The target was the protein component of ribonuclease P from Helicobacter, part of the enzyme that matures transfer RNA. Its site was a largely helical surface toward the C-terminal end of the sequence, and the binder was a nanobody.

Target sequence: MKLDSLKTKLEFDFVYKNAKKFFYKHFILYALRISHHQPPHFRDKKILQSIQSRKAAIYLGFSISRKIGKANKRNLLKRRIKAIVYENSAHYEGLIFIFVAKDGATSLAFPMLKRDVLSAFTRAYDMLCFPSQKSSLKKRYECY

Starting nanobody: EVQLVESGGGLVQAGGSLRLSCVASGIDVRDHQLAWYRQPPGNERDWVATIIDDILIIADSVKGRFTVSRDNAKNTLYLQMNSLEPEDTATYYCWDRNSKIWGQGTLVTVSS

Backbone model:
């Protein structure tokens, strides 16, 4: 499993523009299915190509304002989310995520954070990675 | 070879209950992320519920009426459906996220 980061403001802006949003008490998860996305605009097409060229299974970005907590607590939050995603989300291939922290995110106990993060990623996968058309159910990969 | 076999579907009156079973072979249900989906006649497939590390994630449309469980000794996933409504009429599918294998489905018909 290869997990990579979103790198640039342009990549973040692209995802914010095109993603589905999943609202939780202490965060918002943005999620975007990368496969079959064919943006009409040249700039967006180049951004998508740049992301895809890194050939990761999952891409993850963070938006954690200084208002959310002190640097050590913000960094702990990032590490915890990355660990949850890496260990439990081998099956979320073909998606790009941005985790946007809200008030209280850095104060969640780990079991509660894990429950909410798994719920958010699972809902995102189940919403985005369906067969898009009328077809028989077969052994097919939903996102990949 | 991974196989998932659903059973327990049938005809039930509104307000009734059914328990669906998904018997797995070729995998250990303890180690896999398993889900239920349903496809109403003439409509797209809807996610119903998922179980990950004993964390139950239930779709809002069925929350409070449906729940998921596993029996590890029988290598079986269950969907307990209570307070059934005609809108719950669908073919119900078991899905293994790890292997990406679907079951063949079991039909549930809820009459008014």
């Amino acid at each position: 499993m290869k997990l990579d980061s979103l790198k640039t403001k342009l990549e973040f802006d692209f995802v914010y523009k095109n993603a589905k949003k999943f609202f939780y008490k202490h965060f918002i998860l943005y999620a975007l299915r990368i496969s079959h996305h064919q943006p009409p605009h040249f700039r967006d097409k180049k951004i998508l190509q740049s992301i895809q060229s890194r050939k990761a299974a999952i891409y993850l970005g963070f938006s954690i304002s200084r208002k959310i907590g002190k640097a050590n607590k913000r960094n702990l939050l990032k590490r915890r989310i990355k660990a949850i995603v890496y260990e439990n989300s081998a099956h979320y291939e073909g998606l790009i995520f941005i985790f946007v922290a809200k008030d209280g995110a850095t104060s969640l106990a780990f079991p509660m954070l894990k429950r909410d993060v798994l719920s958010a990623f699972t809902r995102a996968y189940d919403m985005l990675c369906f067969p898009s058309q009328k077809s028989s159910l077969k052994k097919r990969y939903e996102c990949y | 070879e991974v196989q998932l076999v659903e059973s327990g579907g049938g005809l039930v009156q509104a307000g009734g209950s059914l328990r669906l079973s998904c018997v797995a072979s070729g995998i250990d249900v303890r180690d896999h992320q398993l889900a239920w989906y349903r496809q109403p006649p003439g409509n797209e497939r809807d996610w119903v519920a998922t179980i990950i590390d004993d964390i139950l994630i239930i779709a809002d449309s069925v929350k409070g009426r449906f729940t998921v469980s596993r029996d590890n000794a029988k290598n079986t996933l269950y969907l307990q459906m209570n307070s059934l409504e005609p809108e719950d009429t669908a073919t119900y599918y078991c899905w293994d996220r790890n292997s990406k294998i679907w079951g063949q489905g079991t039909l549930v018909t809820v009459s008014s």

Residues were numbered sequentially along each chain, without an antibody numbering scheme, and all substitutions were in the nanobody. Every structure and every change in binding described here was computed, and none was measured. Each candidate was built on, and compared with, the baseline, meaning the best design up to that point.

The first candidate, p.Arg97Ser in CDR3, was predicted to weaken binding greatly. Arg97 had rested against target Tyr92 and Tyr125 and formed a salt bridge with Asp126, whereas the variant could not be placed reliably on the target. Serine probably lacked the reach to replace these interactions.

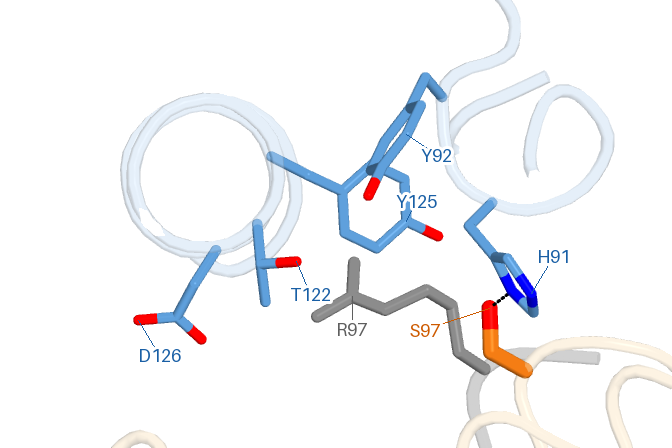
The p.Arg97Ser substitution near target Tyr92, Tyr125 and Asp126, with the old side chain gray, the new one orange and target residues blue. In every panel, a dashed line is a polar contact in that particular model; a bond that most other predictions lack is treated as absent in the text.

Combining p.Ile57His in CDR2 with p.Asn98Leu in CDR3 also weakened predicted binding sharply. Ile57 had lain against target Ser119 and Thr122, and Asn98 against target His91. No dependable complex emerged, and the loss could not be divided between the polar ring at one position and the hydrophobic chain at the other.

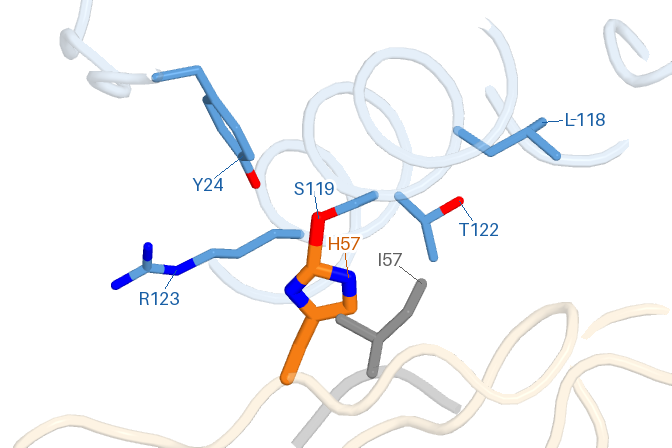
The p.Ile57His substitution beside target Ser119, Thr122 and Arg123.

With p.Arg97Glu and p.Ile101Trp, both in CDR3, binding was predicted to be far weaker, and the binding mode became uncertain. Ile101 had made no stable target contact. Glutamate would have replaced the salt bridge to target Asp126 with like charges, a plausible cause, although the bulky tryptophan may have contributed.

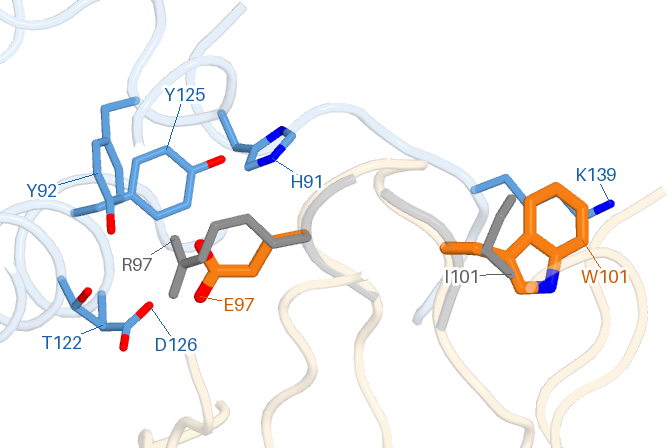
The p.Arg97Glu and p.Ile101Trp variant overlaid on the baseline pose, with target Tyr92, Tyr125, Asp126 and Lys139.

The CDR2 substitution p.Asp53Gln left predicted binding essentially unchanged, and the baseline was retained. The salt bridge from Asp53 to target Lys114 disappeared, and glutamine found no lasting partner. Binder Ile57 gained contact with target Arg123, while binder Gln33, Trp95 and Arg97 lost contacts with target Asn88, Tyr125 and Tyr92, respectively. The salt bridge therefore seemed dispensable in this design.

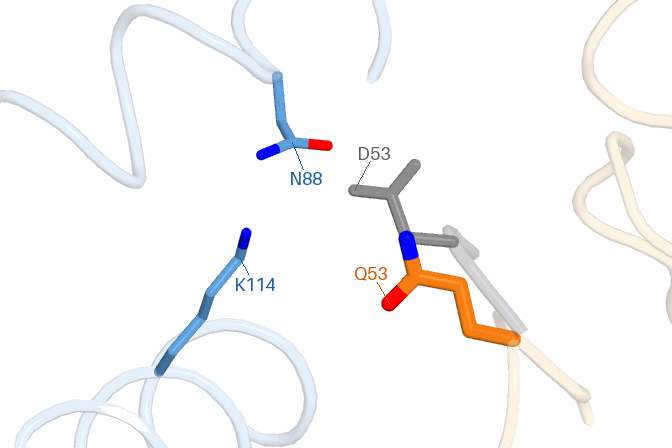
The p.Asp53Gln substitution with target Asn88 and Lys114.

Also in CDR2, p.Ile52Ser was predicted to weaken binding severely. Ile52 had made a hydrophobic contact with target Leu118, which a small hydroxyl side chain was unlikely to sustain, and the variant had no well-defined position on the target.

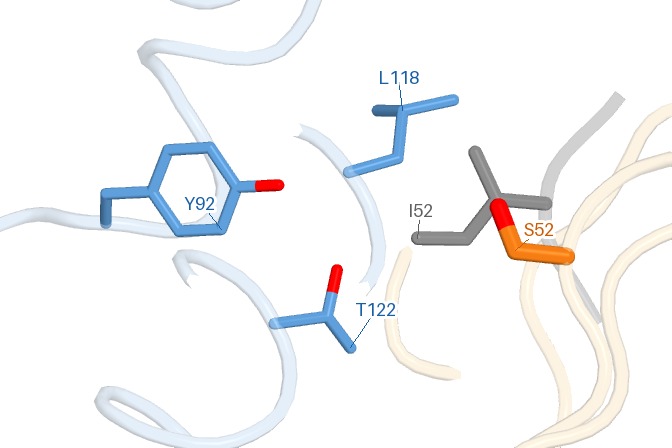
The p.Ile52Ser substitution with target Tyr92, Leu118 and Thr122.

For p.Thr50Leu, at the start of CDR2, the prediction was again much weaker binding, with no trustworthy arrangement of the two chains. Thr50 had sat against target Thr122. Leucine is larger and has no hydroxyl group, so it may have fitted poorly in this polar spot.

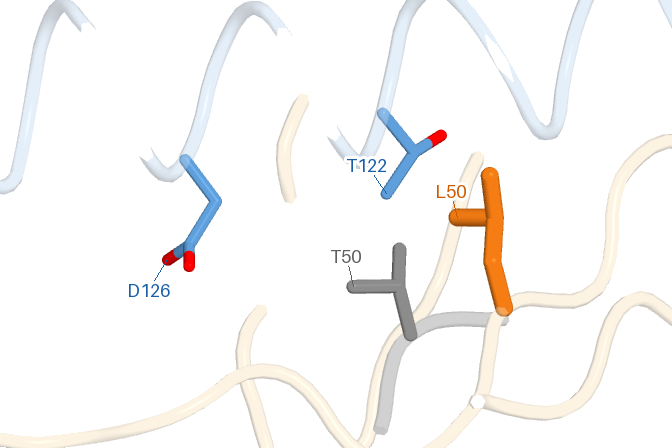
The p.Thr50Leu substitution beside target Thr122 and Asp126.

Introducing p.Ile55Gly into CDR2 produced a large predicted weakening and left the complex unresolved. Ile55 had leaned on target Arg115, whose long side chain offers a partly nonpolar surface. Glycine had nothing with which to cover it and may also have loosened the loop.

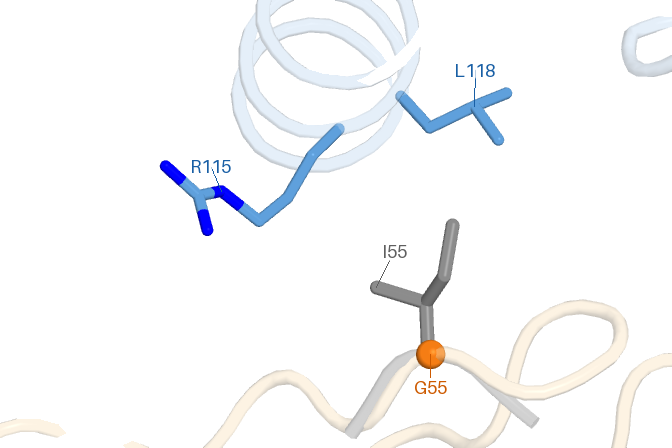
The p.Ile55Gly variant overlaid on the baseline pose, with target Arg115 and Leu118.

The pair p.Gln33Arg in CDR1 and p.Asp53Glu in CDR2 was predicted to strengthen binding and became the baseline. Gln33 had hydrogen-bonded to the backbone of target Asn88; arginine also bonded to that residue and added packing against His91. Glu53 held no steady contact in place of the salt bridge to target Lys114.

The nanobody shifted, bringing its Trp47, Ile55 and Ile57 against target Met127, Leu118 and Arg123, respectively. Binder Thr50, Trp95 and Arg97 gave up packing against target Thr122, Tyr125 and Tyr92. The reach of arginine offered one explanation for the gain, but neither substitution was tested alone.

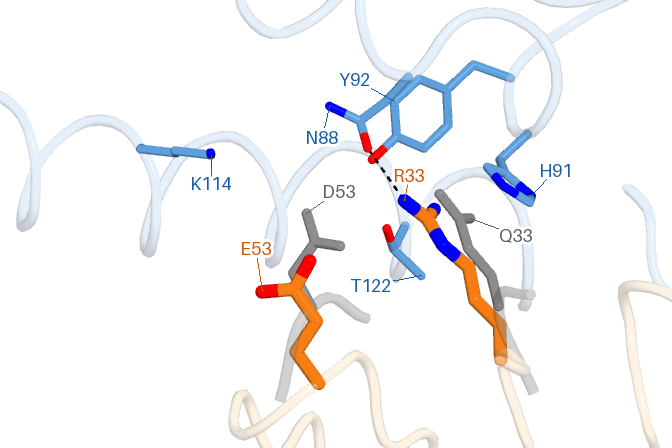
The p.Gln33Arg and p.Asp53Glu substitutions with target Asn88, His91 and Lys114.

Adding p.Ile57Phe and p.Ile58Val to CDR2 weakened predicted binding drastically, and no credible complex was obtained. Ile57 had spanned target Ser119, Thr122 and Arg123, while the backbone of binder Ile58 hydrogen-bonded to Arg123. The aromatic ring may have crowded the helix, or valine may have disturbed the neighboring backbone.

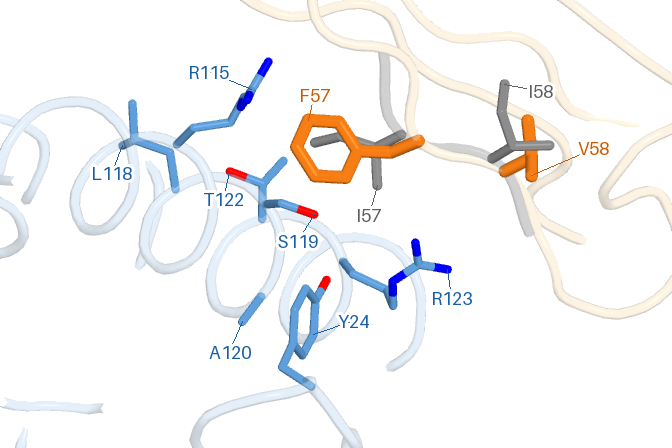
The p.Ile57Phe and p.Ile58Val variant overlaid on the baseline pose, with target Ser119, Thr122 and Arg123.

The candidate carrying p.Thr50Arg and p.Ile57Val was predicted to bind far more weakly. In the baseline, Thr50 hydrogen-bonded to target Asp126 and Ile57 covered the adjacent helix surface. The variant's placement was too uncertain to show what became of either contact, and this result alone could not separate the two substitutions.

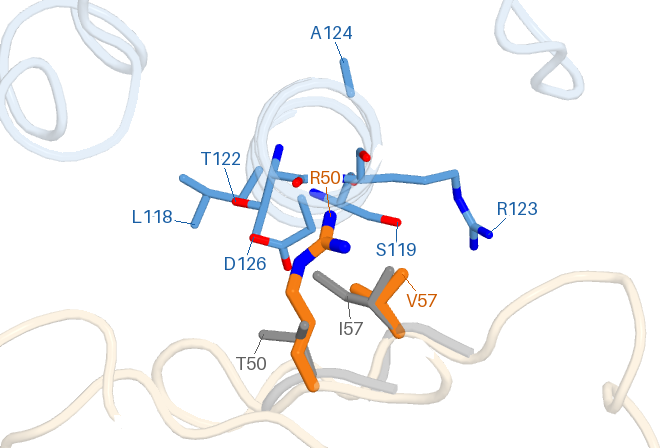
The p.Thr50Arg and p.Ile57Val variant overlaid on the baseline pose, with target Ser119, Thr122, Arg123 and Asp126.

A large predicted weakening likewise followed p.Thr50Lys, again without a settled binding mode. Lysine might in principle have paired with target Asp126 in place of the threonine hydrogen bond. Taken with the leucine and arginine candidates, the result suggested too little room for a long side chain, even one of complementary charge.

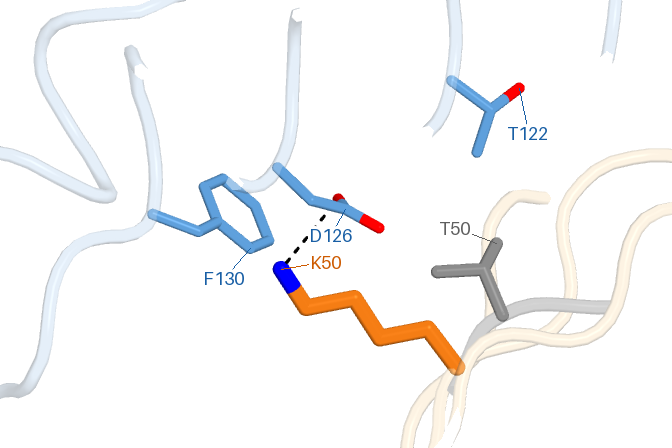
The p.Thr50Lys substitution with target Thr122, Asp126 and Phe130.

Together, p.Thr50Ser and p.Arg97Tyr were predicted to weaken binding. Ser50 lost the hydrogen bond to target Asp126 and only grazed Thr122. Tyr97 still lay against target His91 and Tyr125, but lacked the arginine's salt bridge to Asp126 and its hydrogen bond to the His91 backbone.

As the nanobody moved, its Glu53 paired with target Lys114 but also approached the like-charged Glu87. Binder Trp47 gained target Thr122 and lost Met127, and binder Ile57 and Lys100 lost target Arg123 and Glu142, respectively. Either substitution could have been responsible.

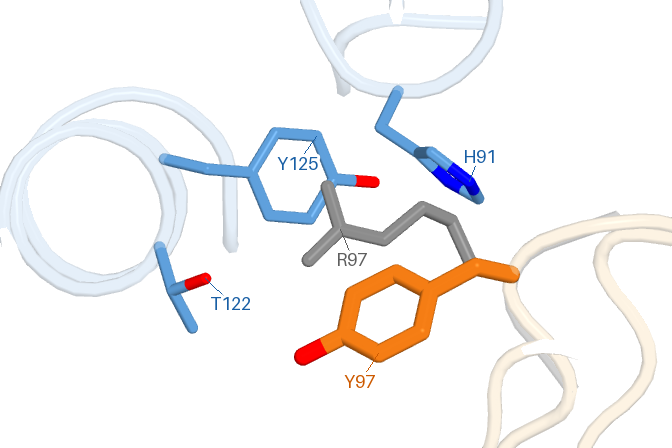
The p.Arg97Tyr substitution, with the earlier binder overlaid on the new pose, near target His91, Thr122 and Tyr125.

Binding was also predicted to weaken with p.Ile55Gln. Ile55 had touched both target Arg115 and Leu118, and glutamine retained only Arg115. As with glycine, the position appeared to need a nonpolar side chain.

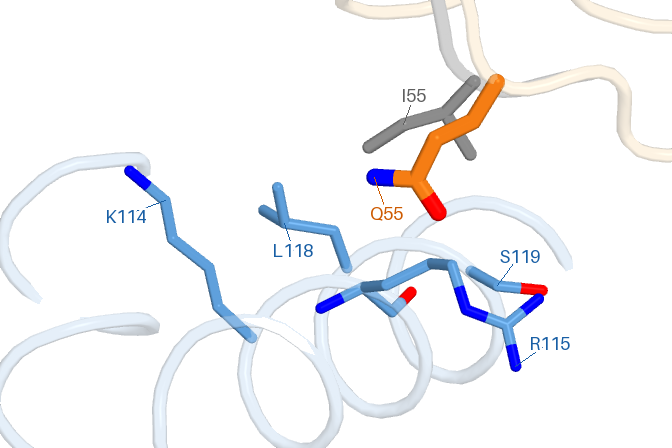
The p.Ile55Gln substitution beside target Arg115 and Leu118.

On its own, p.Ile57Val strengthened predicted binding and was carried forward. Valine kept the contacts with target Ser119, Thr122 and Arg123, and a shift of the nanobody returned its Thr50 to target Thr122. The smaller side chain may have let CDR2 settle more closely on the helix. This result also implicated Arg50 in the earlier loss with p.Thr50Arg and p.Ile57Val.

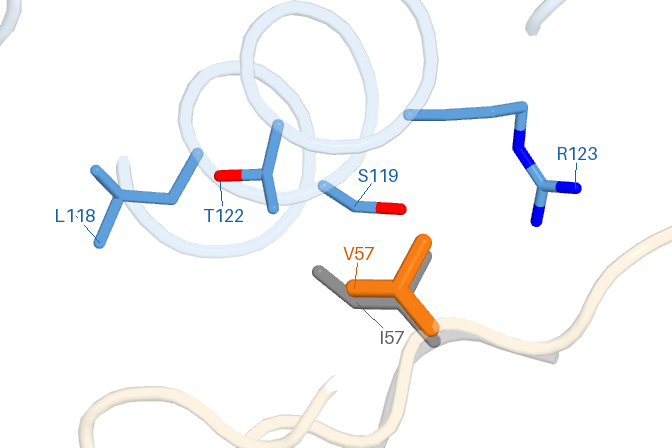
The p.Ile57Val substitution with target Ser119, Thr122 and Arg123.

When p.Ile58Val was combined with p.Asn98Tyr, predicted binding weakened greatly and the nanobody could not be positioned with confidence. Ile58 had bonded to target Arg123 through its backbone, which valine shares, and Asn98 had only brushed target His91. These contacts did not explain so large a loss.

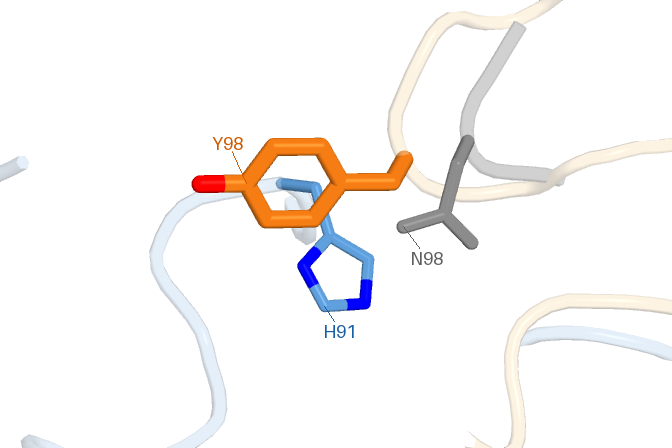
The p.Asn98Tyr substitution near target His91.

The substitution p.Glu53Leu was predicted to weaken binding. In the current baseline Glu53 formed a salt bridge with target Lys114, whereas leucine made only marginal contact with Leu118. Because glutamine had been tolerated earlier without that bridge, the position may have favored polarity more than charge itself.

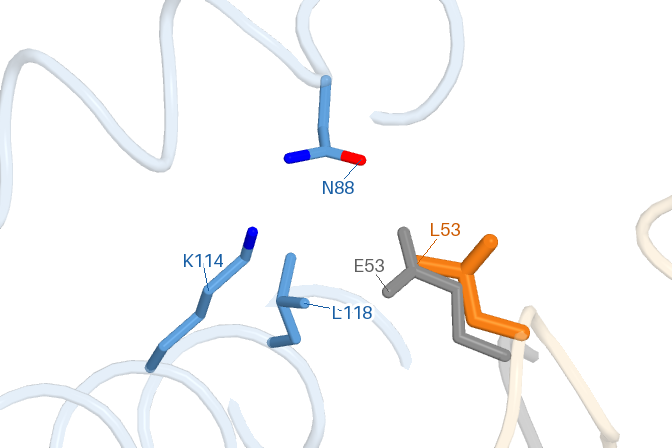
The p.Glu53Leu substitution with target Asn88, Lys114 and Leu118.

With p.Ile55Val, binding was predicted to strengthen, and this candidate became the baseline. Valine preserved the contacts with target Arg115 and Leu118 and added Ser119, although binder Trp47 lost its packing against target Arg123. Unlike glycine or glutamine, it offered a branched nonpolar surface, and it apparently fitted the helix better than isoleucine.

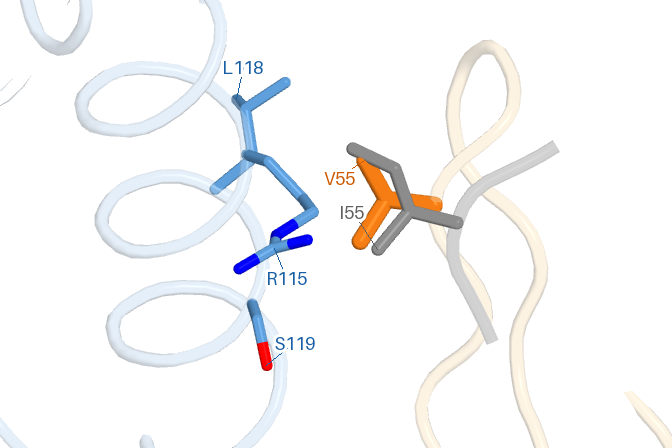
The p.Ile55Val substitution beside target Arg115, Leu118 and Ser119.

The combination of p.Leu56Thr in CDR2 and p.Arg97Lys was predicted to strengthen binding, and both were kept. Neither residue at position 56 contacted the target steadily. Lys97 stayed against target His91 and Tyr125, moved its hydrogen bond from the backbone of His91 to that of Ala90, and lacked the salt bridge to Asp126.

Binder Arg33 gained contact with target Tyr125, while framework Glu44 and Arg45 reached target Ser136 and Gln133, respectively. A long, positive side chain thus seemed to suit position 97 even without the bridge, though an indirect contribution from Thr56 could not be excluded.

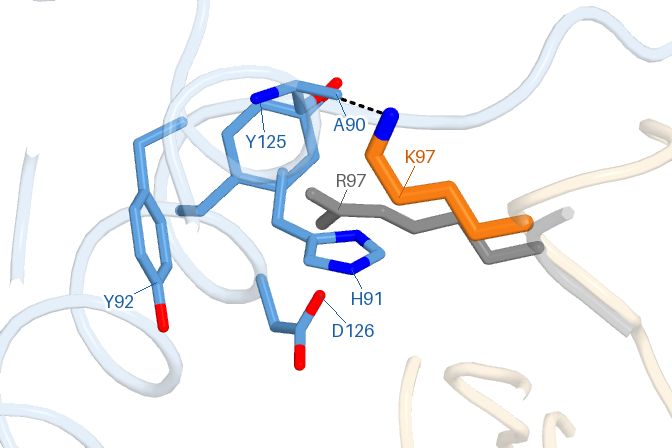
The p.Arg97Lys substitution with target Ala90, His91, Tyr125 and Asp126.

This candidate was the best overall, with a confidently modelled interface and predicted binding far stronger than at the start. It carried p.Gln33Arg, p.Asp53Glu, p.Ile55Val, p.Leu56Thr, p.Ile57Val and p.Arg97Lys.

Final nanobody: EVQLVESGGGLVQAGGSLRLSCVASGIDVRDHRLAWYRQPPGNERDWVATIIEDVTVIADSVKGRFTVSRDNAKNTLYLQMNSLEPEDTATYYCWDKNSKIWGQGTLVTVSS

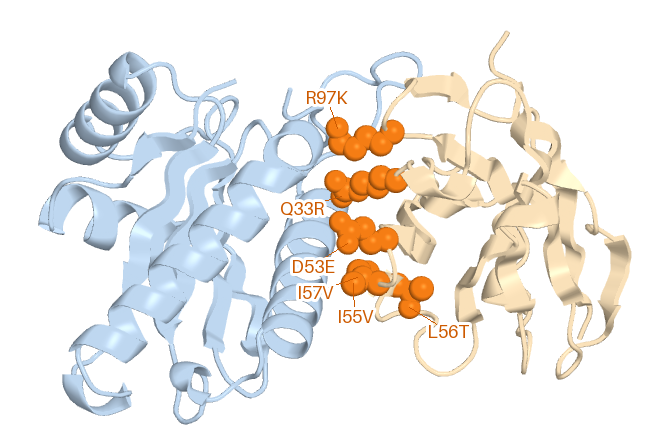
The final complex, with the target pale blue, the nanobody pale orange and the side chains that differ from the start shown as orange spheres.

For this target, the predictions favored compact, branched nonpolar side chains at binder positions 55 and 57, with valine the best tested against the helix from Arg115 to Arg123. They favored retaining binder Ile52, which finally lay against target His91, and using a polar residue at position 53 near target Lys114. Long, positive side chains at binder positions 33 and 97 suited target His91 and Tyr125. Target Asp126 was held by a salt bridge from binder Arg33 and hydrogen bonds from binder Trp47 and Thr50.

The rest of the modelled interface came largely from the framework. Binder Tyr37, Trp95 and Trp102 surrounded target Pro131, binder Glu44 and Asp46 paired with target Arg140, and binder Asp60 paired with target Arg123, although none of these positions was varied.

The predictions argued against larger side chains at binder position 50, serine at 52 or 97, leucine at 53, and glycine or glutamine at 55. Rings at 57, valine at 58, replacements of Asn98, and glutamate or tyrosine at 97 were also disfavored, with less certainty because each appeared only alongside another substitution.